Scientist: What is the target?

Colleague: It is a HAD-IIIA family hydrolase from Gammaproteobacteria, possibly just one domain of the protein.

Scientist: And the site?

Colleague: It is mostly one helix face, flanked by neighboring helices and loops, mixing small and hydrophobic residues with several arginines.

Scientist: The target sequence is MAKLLIFDWDGTLCDSLDRIVYCIRAAARDCGLSEPAPEDAREIVGLGLVEALTHLFPSIDEGQVAMLRGSYSRHFVEQDATPSPFYPGVGETLENLRNQGYLLAVATGKSRRGLDRVLGAQGLTEFFHASRCADETASKPDPTMLYELLDQFKLAPEEALMIGDTEFDMAMSVNAGMRCIAVSYGAHTAERLLAYQPLACVSQFSELEKEVNNYKNHIVM

The starting design, a 66-residue minibinder with three helices, is MTAKERFDEVMDRLKELNAKKQAGEDYTAEDEAEFQRLLAELYGFIDNYPRGPDPELQKILDNVGR

The predicted pose of the binder on its target:
């Protein structure tokens, strides 16, 4: 029986992928590196920033990583006249799920500082019951984020669902023995996500309520 | 100088030194020593800077992990 729903942020709840891609490419340019194609930058959204940069630029040293992080962050703030919005239906669907008694958590590639800032900006500082960030634990697809959330609520993996938009989310859930639901509107294609055999792959966040309730009823029975 | 102004100064100088190194210009041992000192200072901002009173720098540091 599902009691805990664990969400990725960027590309799942928050429509932020274009801004992240822009800032990565701008940082590469500032640091004298070849700009990755937008498609390649999109592929790594969901990883922690250091892991993403190392993936995009495998030959860079620690100093270049630090310079890219600093440049990325300055561009992000310069572009941040308005916070990135939630995808359509996210706010209402999250409230409906919470009102139905689900525990809601976030497992994100964002830093703790970054997540706390966007939660504050959305008026959600106290909304989620828990969260784990890339700078606090091992990065996706390592399952440690999920184990820590399960331990916090004293739940087994079959009592939770991971919801995400990347193979990193899917692989993390598989590594934890936890079932997952994919969203198709984020960073990775539905075709790639379906390879991990999620319970469902939804094209609109609002479809999640039905899919989660179906899993809850199936397990109880 | 504010902490934000120092952060920007460090970032801008690091970019300048890096471009000099990559271009193959007259990059000296003194340039490399300056680069390493500034890089250590950047690590201090990104990984070790406590939450403090400089709101503009805090916005930047809140996003170094995204």
């Amino acid at each position: 029986m599902a009691k805990l729903l664990i969400f990725d942020w960027d590309g799942t709840l928050c429509d932020s992928l274009d801004r992240i891609v822009y800032c990565i490419r701008a940082a590469a340019r500032d640091c004298g590196l070849s700009e990755p194609a937008p498609e390649d930058a999109r592929e790594i959204v969901g990883l922690g920033l250091v892991e993403a940069l190392t993936h995009l630029f495998p030959s860079i040293d620690e100093g270049q990583v630090a310079m890219l992080r600093g440049s990325y962050s300055r561009h992000f703030v310069e572009q941040d006249a308005t916070p990135s919005p939630f995808y359509p239906g996210v706010g209402e669907t999250l409230e409906n799920l919470r009102n139905q008694g689900y525990l809601l958590a976030v497992a994100t590639g964002k830093s703790r500082r970054g997540l706390d800032r966007v939660l504050g900006a959305q008026g959600l500082t106290e909304f989620f019951h828990a969260s784990r960030c890339a700078d606090e634990t091992a990065s996706k697809p390592d399952p440690t984020m999920l184990y820590e959330l399960l331990d916090q609520f004293k739940l087994a993996p079959e009592e939770a669902l991971m919801i995400g938009d990347t193979e990193f989310d899917m692989a993390m859930s598989v590594n934890a023995g936890m079932r997952c639901i994919a969203v198709s509107y984020g960073a990775h294609t539905a075709e790639r996500l379906l390879a991990y055999q999620p319970l469902a792959c939804v094209s609109q966040f609002s479809e999640l309520e039905k899919e989660v309730n179906n899993y809850k009823n199936h397990i109880v029975m | 100088m504010t902490a934000k102004e120092r952060f920007d100064e460090v970032m801008d100088r690091l970019k300048e030194l890096n471009a000099k190194k990559q271009a193959g210009e007259d990059y000296t041992a003194e340039d490399e020593a300056e680069f390493q000192r500034l890089l250590a200072e950047l690590y201090g901002f990104i990984d070790n800077y406590p939450r403090g009173p400089d709101p503009e720098l805090q916005k930047i540091l809140d996003n170094v992990g995204r």

Colleague: All the structures and binding effects we discuss are computed predictions, not measurements.

Scientist: What does L14V do in the binder's first helix?

Colleague: It is predicted to impair binding greatly. Valine still touches target M67, as leucine does, but binder L42 loses M67, and binder R66 loses target L47 and Y72. The shorter side chain may support the surrounding packing less well.

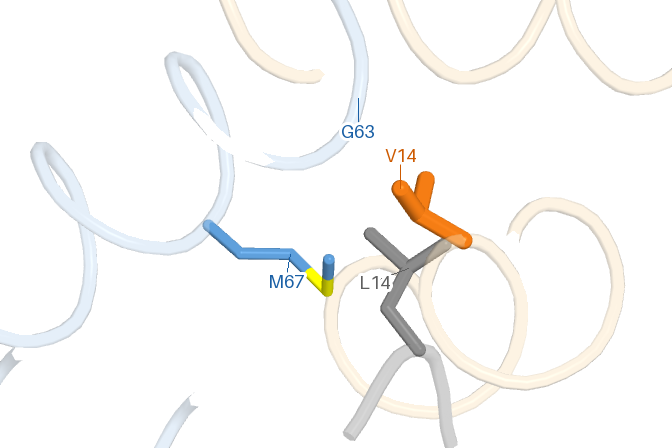
L14V near target G63 and M67, with the old side chain gray, the new one orange and target residues blue. The close-ups each come from a single predicted structure, whose polar contacts are dashed; the text follows the consensus of the predictions, so the two can differ.

Scientist: And L39I/L42K, in the second helix?

Colleague: This pair is predicted to impair binding severely. The leucines cover target G63, A66 and M67, whereas the variant cannot be placed reliably. A charged lysine plausibly suits that nonpolar patch poorly, but the two effects cannot be separated.

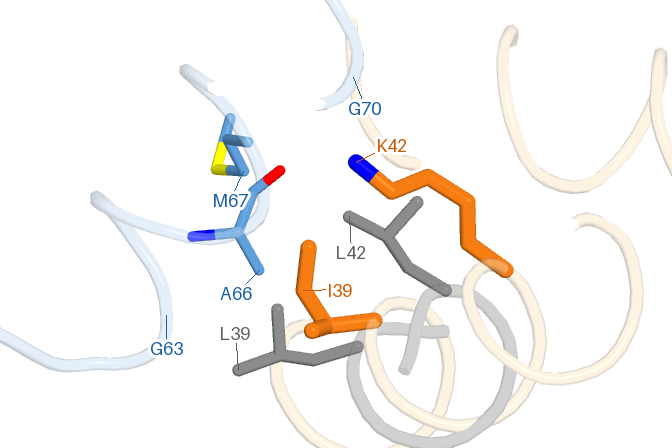
L39I/L42K laid onto the earlier pose, beside target G63, A66, M67 and G70.

Scientist: What about I60P/D62V, in the third helix?

Colleague: Binding is predicted to be greatly impaired. Binder I60 rests against target S73, R74 and V77, while D62 meets R113, G114 and R117. Neither replacement holds a contact, and the binder sits differently. Proline may disrupt the helix, and valine removes a negative charge near arginines.

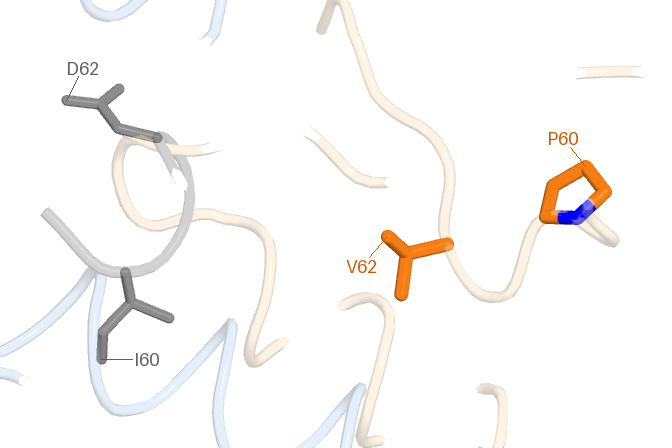
I60P/D62V, with the old binder laid onto the new pose and no target residue close enough to draw.

Scientist: How does G65Y/R66Y fare at the binder's tail?

Colleague: It is predicted to leave binding about unchanged. Glycine only grazes the target, whereas Y65 reaches target R69 and S111. Y66 gives up arginine's hydrogen bond to the target's L47 backbone but lies against I20, L49 and Y72. Gains and losses may cancel, and the starting design stays.

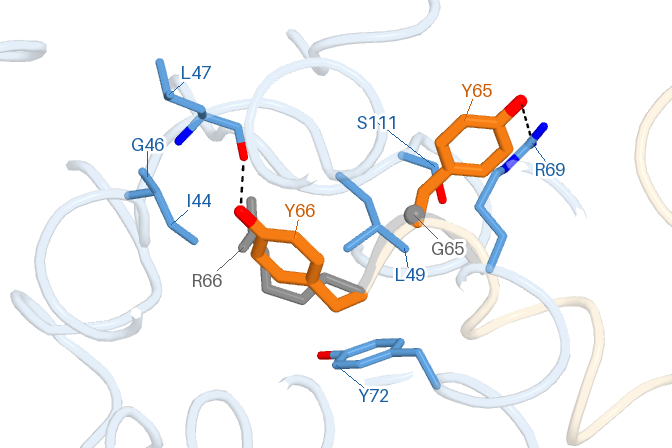
G65Y/R66Y among target L47, L49, R69, Y72 and S111.

Scientist: What happens with Y43L/I46K?

Colleague: The pair is predicted to impair binding sharply. Leucine keeps target A66 but lacks tyrosine's hydroxyl for bonding to the E62 and G63 backbone. Lysine loses isoleucine's hold on target A66 and R69, perhaps repelled by that arginine. Binder D47's salt bridge to R69 goes too.

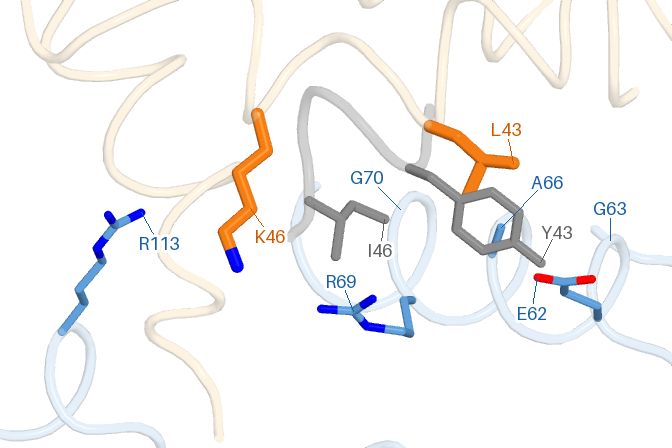
Y43L/I46K near target E62, G63, A66 and R69.

Scientist: And G65H alone?

Colleague: It is predicted to impair binding greatly. Histidine finds no lasting contact where glycine brushes the target, the pose shifts, and binder M11 and D12 lose target R74. Bulk alone is an unconvincing explanation, since tyrosine fits here in the double variant.

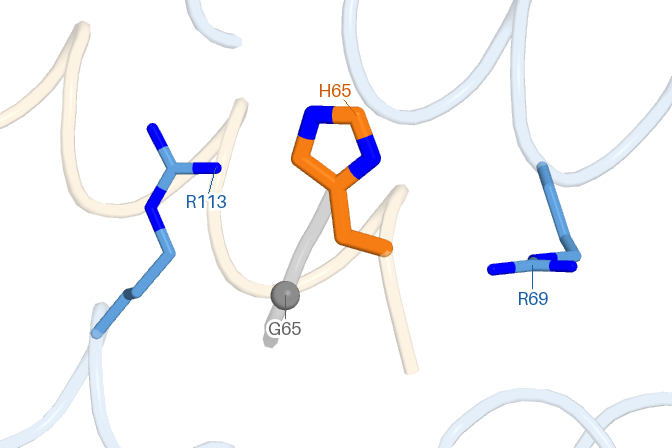
G65H near target R69 and R113, with the old binder laid onto the new pose.

Scientist: What does L42M do?

Colleague: Although conservative, it is predicted to impair binding severely. Leucine sits against target A66 and M67, while methionine only skims A66. Leucine's branched shape probably fills this spot better.

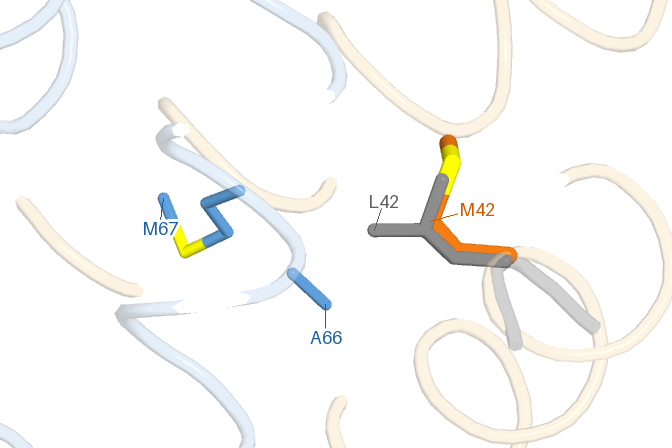
L42M beside target A66 and M67.

Scientist: And D12T, in the first helix?

Colleague: Here too, binding is predicted to be greatly impaired. Aspartate forms a salt bridge with target R74, and neutral threonine makes no stable contact. That charge pair seems important, even with binder D8 also serving R74.

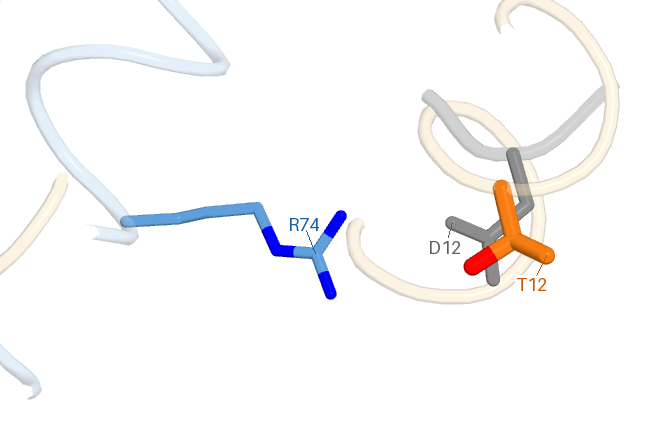
D12T beside target R74.

Scientist: What about L14R/L61I?

Colleague: Together they are predicted to impair binding greatly. Binder R14 leaves target M67 for D142 and T144 in a different pose, and I61 loses leucine's faint contact with target R113. A charge at position 14 may be incompatible with the original hydrophobic packing, though this variant does not isolate it.

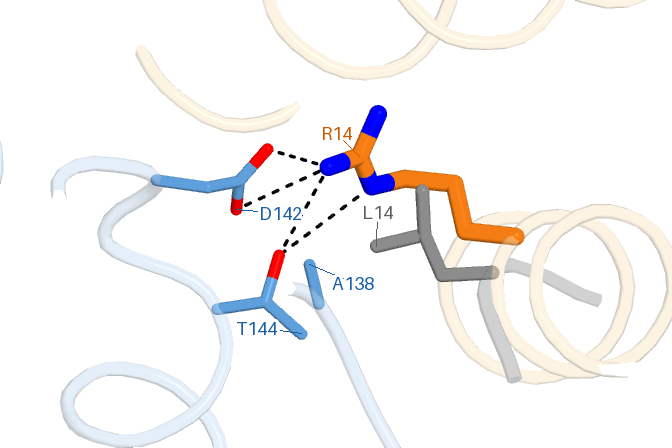
L14R near target A138, D142 and T144, with the old binder laid onto the new pose.

Scientist: How does D62Y fare?

Colleague: It is predicted to impair binding. Aspartate lies against target R113 and R117, with a backbone hydrogen bond to G114. Tyrosine keeps none of this, and the binder docks differently. A small acidic residue likely suits those arginines better.

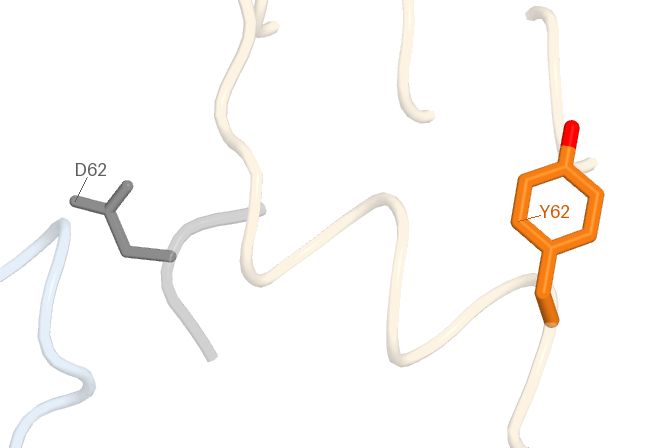
D62Y, with the old binder laid onto the new pose and no target residue within drawing range.

Scientist: And V64T, in the same helix?

Colleague: This substitution is also predicted to impair binding. Valine's backbone hydrogen bonds to target S73, but threonine has no persistent contact. The pose shifts, and binder D8 loses its salt bridge to target R74. Why so similar a shape does this is unclear.

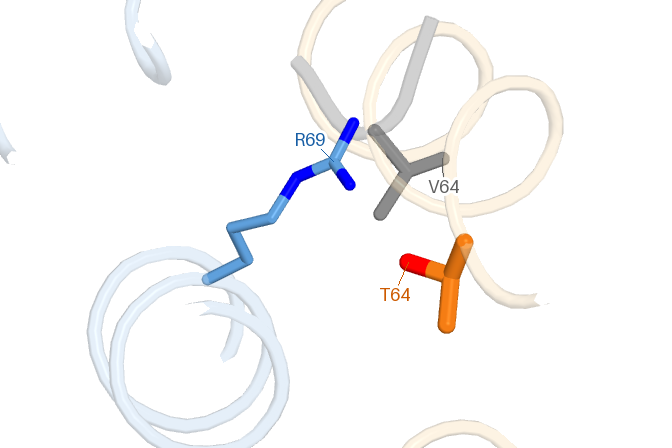
V64T near target R69, with the old binder laid onto the new pose.

Scientist: What does I46L do in the second helix?

Colleague: It is predicted to improve binding. Both residues lie against target A66 and R69, so the contacts do not explain the gain. Leucine may fit more comfortably, and it generally favors helices more than isoleucine does. This becomes the best design so far.

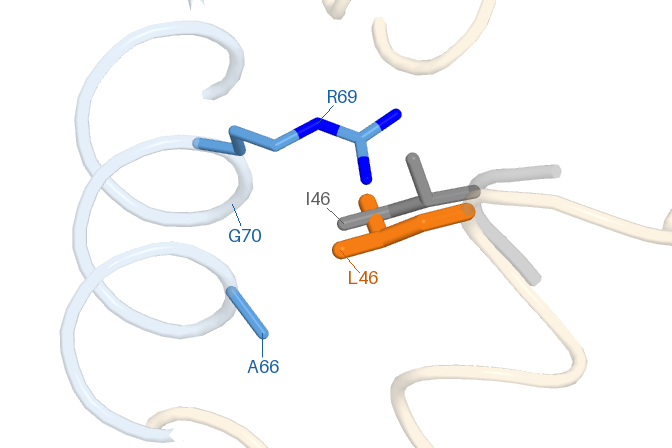
I46L beside target A66, R69 and G70.

Scientist: With L46 in place, what about L14M?

Colleague: It is predicted to impair binding. Methionine keeps target M67, and binder D62 even gains a salt bridge to target R113, so the contacts give no clear reason. Position 14 may need leucine's particular shape as well as its hydrophobicity.

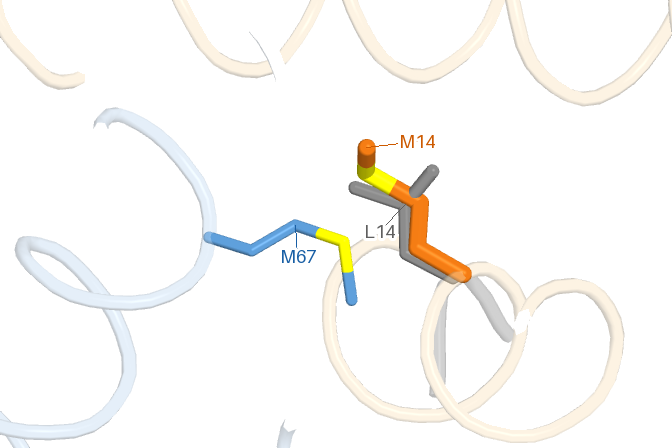
L14M beside target M67.

Scientist: And P50L, in the loop before the third helix?

Colleague: Binding is predicted to be severely impaired. Proline has no regular target contact, while leucine just grazes target R113 in a different pose. Proline's rigidity may help position the third helix.

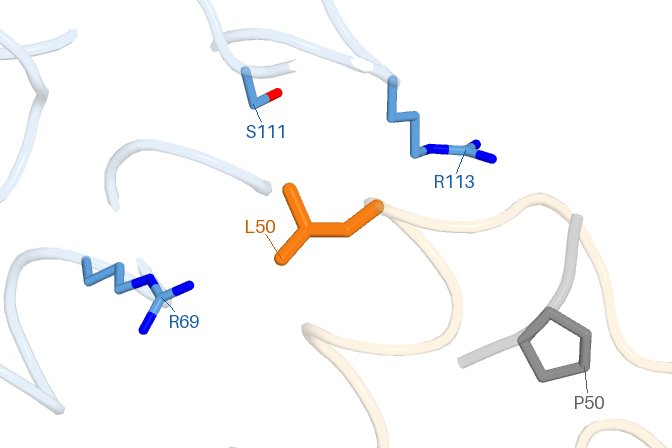
P50L near target R69, S111 and R113, with the old binder laid onto the new pose.

Scientist: What happens with P55L/V64Q?

Colleague: This variant is predicted to impair binding greatly. Position 55 makes no lasting contact either way, and Q64 loses the backbone bond to target S73. The pose shifts, separating binder K59 from target V77. Either substitution could be unsettling the third helix.

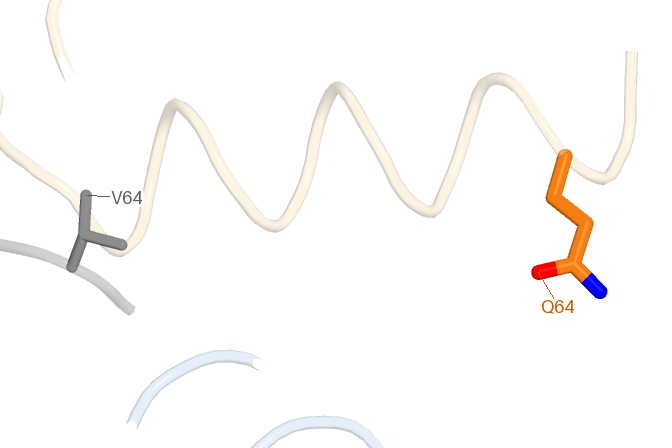
V64Q, with the old binder laid onto the new pose and no target residue near enough to draw.

Scientist: And N63H/V64A?

Colleague: The pair is predicted to improve binding. Binder N63 touches target F76 and bonds to S73 through its backbone, while histidine nestles against S73, F76 and R117. Position 64's backbone bond moves from target S73 to R69, and binder Y43 loses its bond to target E62. The ring may fill the space better, with alanine making room, but neither earns sole credit. Both join L46 in the best design so far.

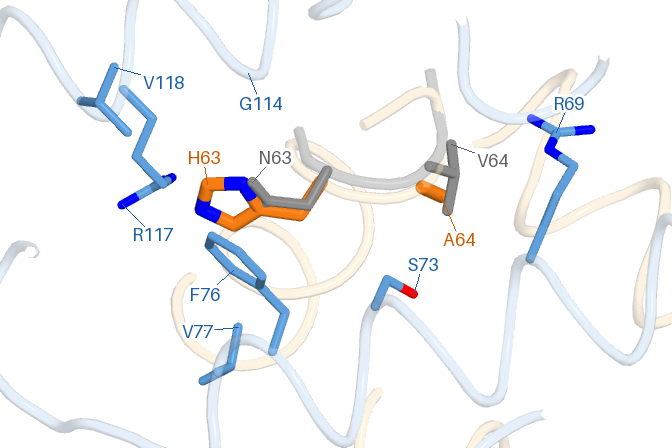
N63H/V64A among target R69, S73, F76, V77 and R117.

Scientist: What does L46M do on that background?

Colleague: It is predicted to impair binding sharply. Methionine trades target A66 and R69 for S73. Binder D47 loses its salt bridge to R69, and binder Q22 loses target G32. The longer, flexible side chain seems to seat the second helix less well.

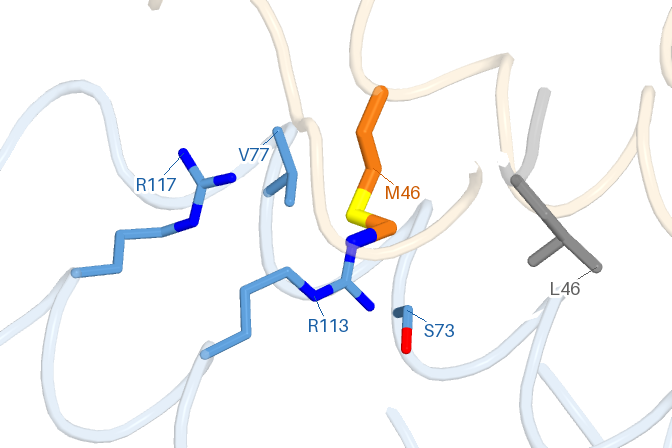
L46M near target S73, V77, R113 and R117, with the old binder laid onto the new pose.

Scientist: Which design comes out best overall?

Colleague: The one carrying I46L/N63H/V64A, which is predicted to improve binding greatly over the start, with a confidently modelled interface. Its sequence is MTAKERFDEVMDRLKELNAKKQAGEDYTAEDEAEFQRLLAELYGFLDNYPRGPDPELQKILDHAGR

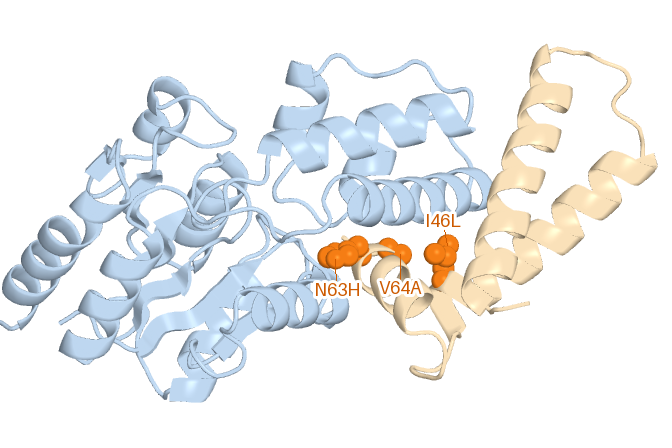
The final complex, with the target pale blue, the binder pale orange and the side chains changed from the start as orange spheres.

Scientist: So what does this target want from a binder?

Colleague: The predictions favor a hydrophobic center over target A66 and M67, with leucines at binder positions 14, 42 and 46. Binder M11, F35, L39, Y43 and I60 extend the packing, though none is varied alone.

Around that center, they favor acidic residues facing the target's arginines: binder D8 and D12 at R74, D47 at R69, and D62 at R113 and R117. They also favor keeping binder P50, and pairing histidine at 63, against target F76, with alanine at 64.

They disfavor removing the charge at binder 12 or 62, threonine at 64, histidine at 65, and variants that put positive charges in the hydrophobic center. Even methionine fares worse at all three central leucines, so shape appears to matter as much as hydrophobicity.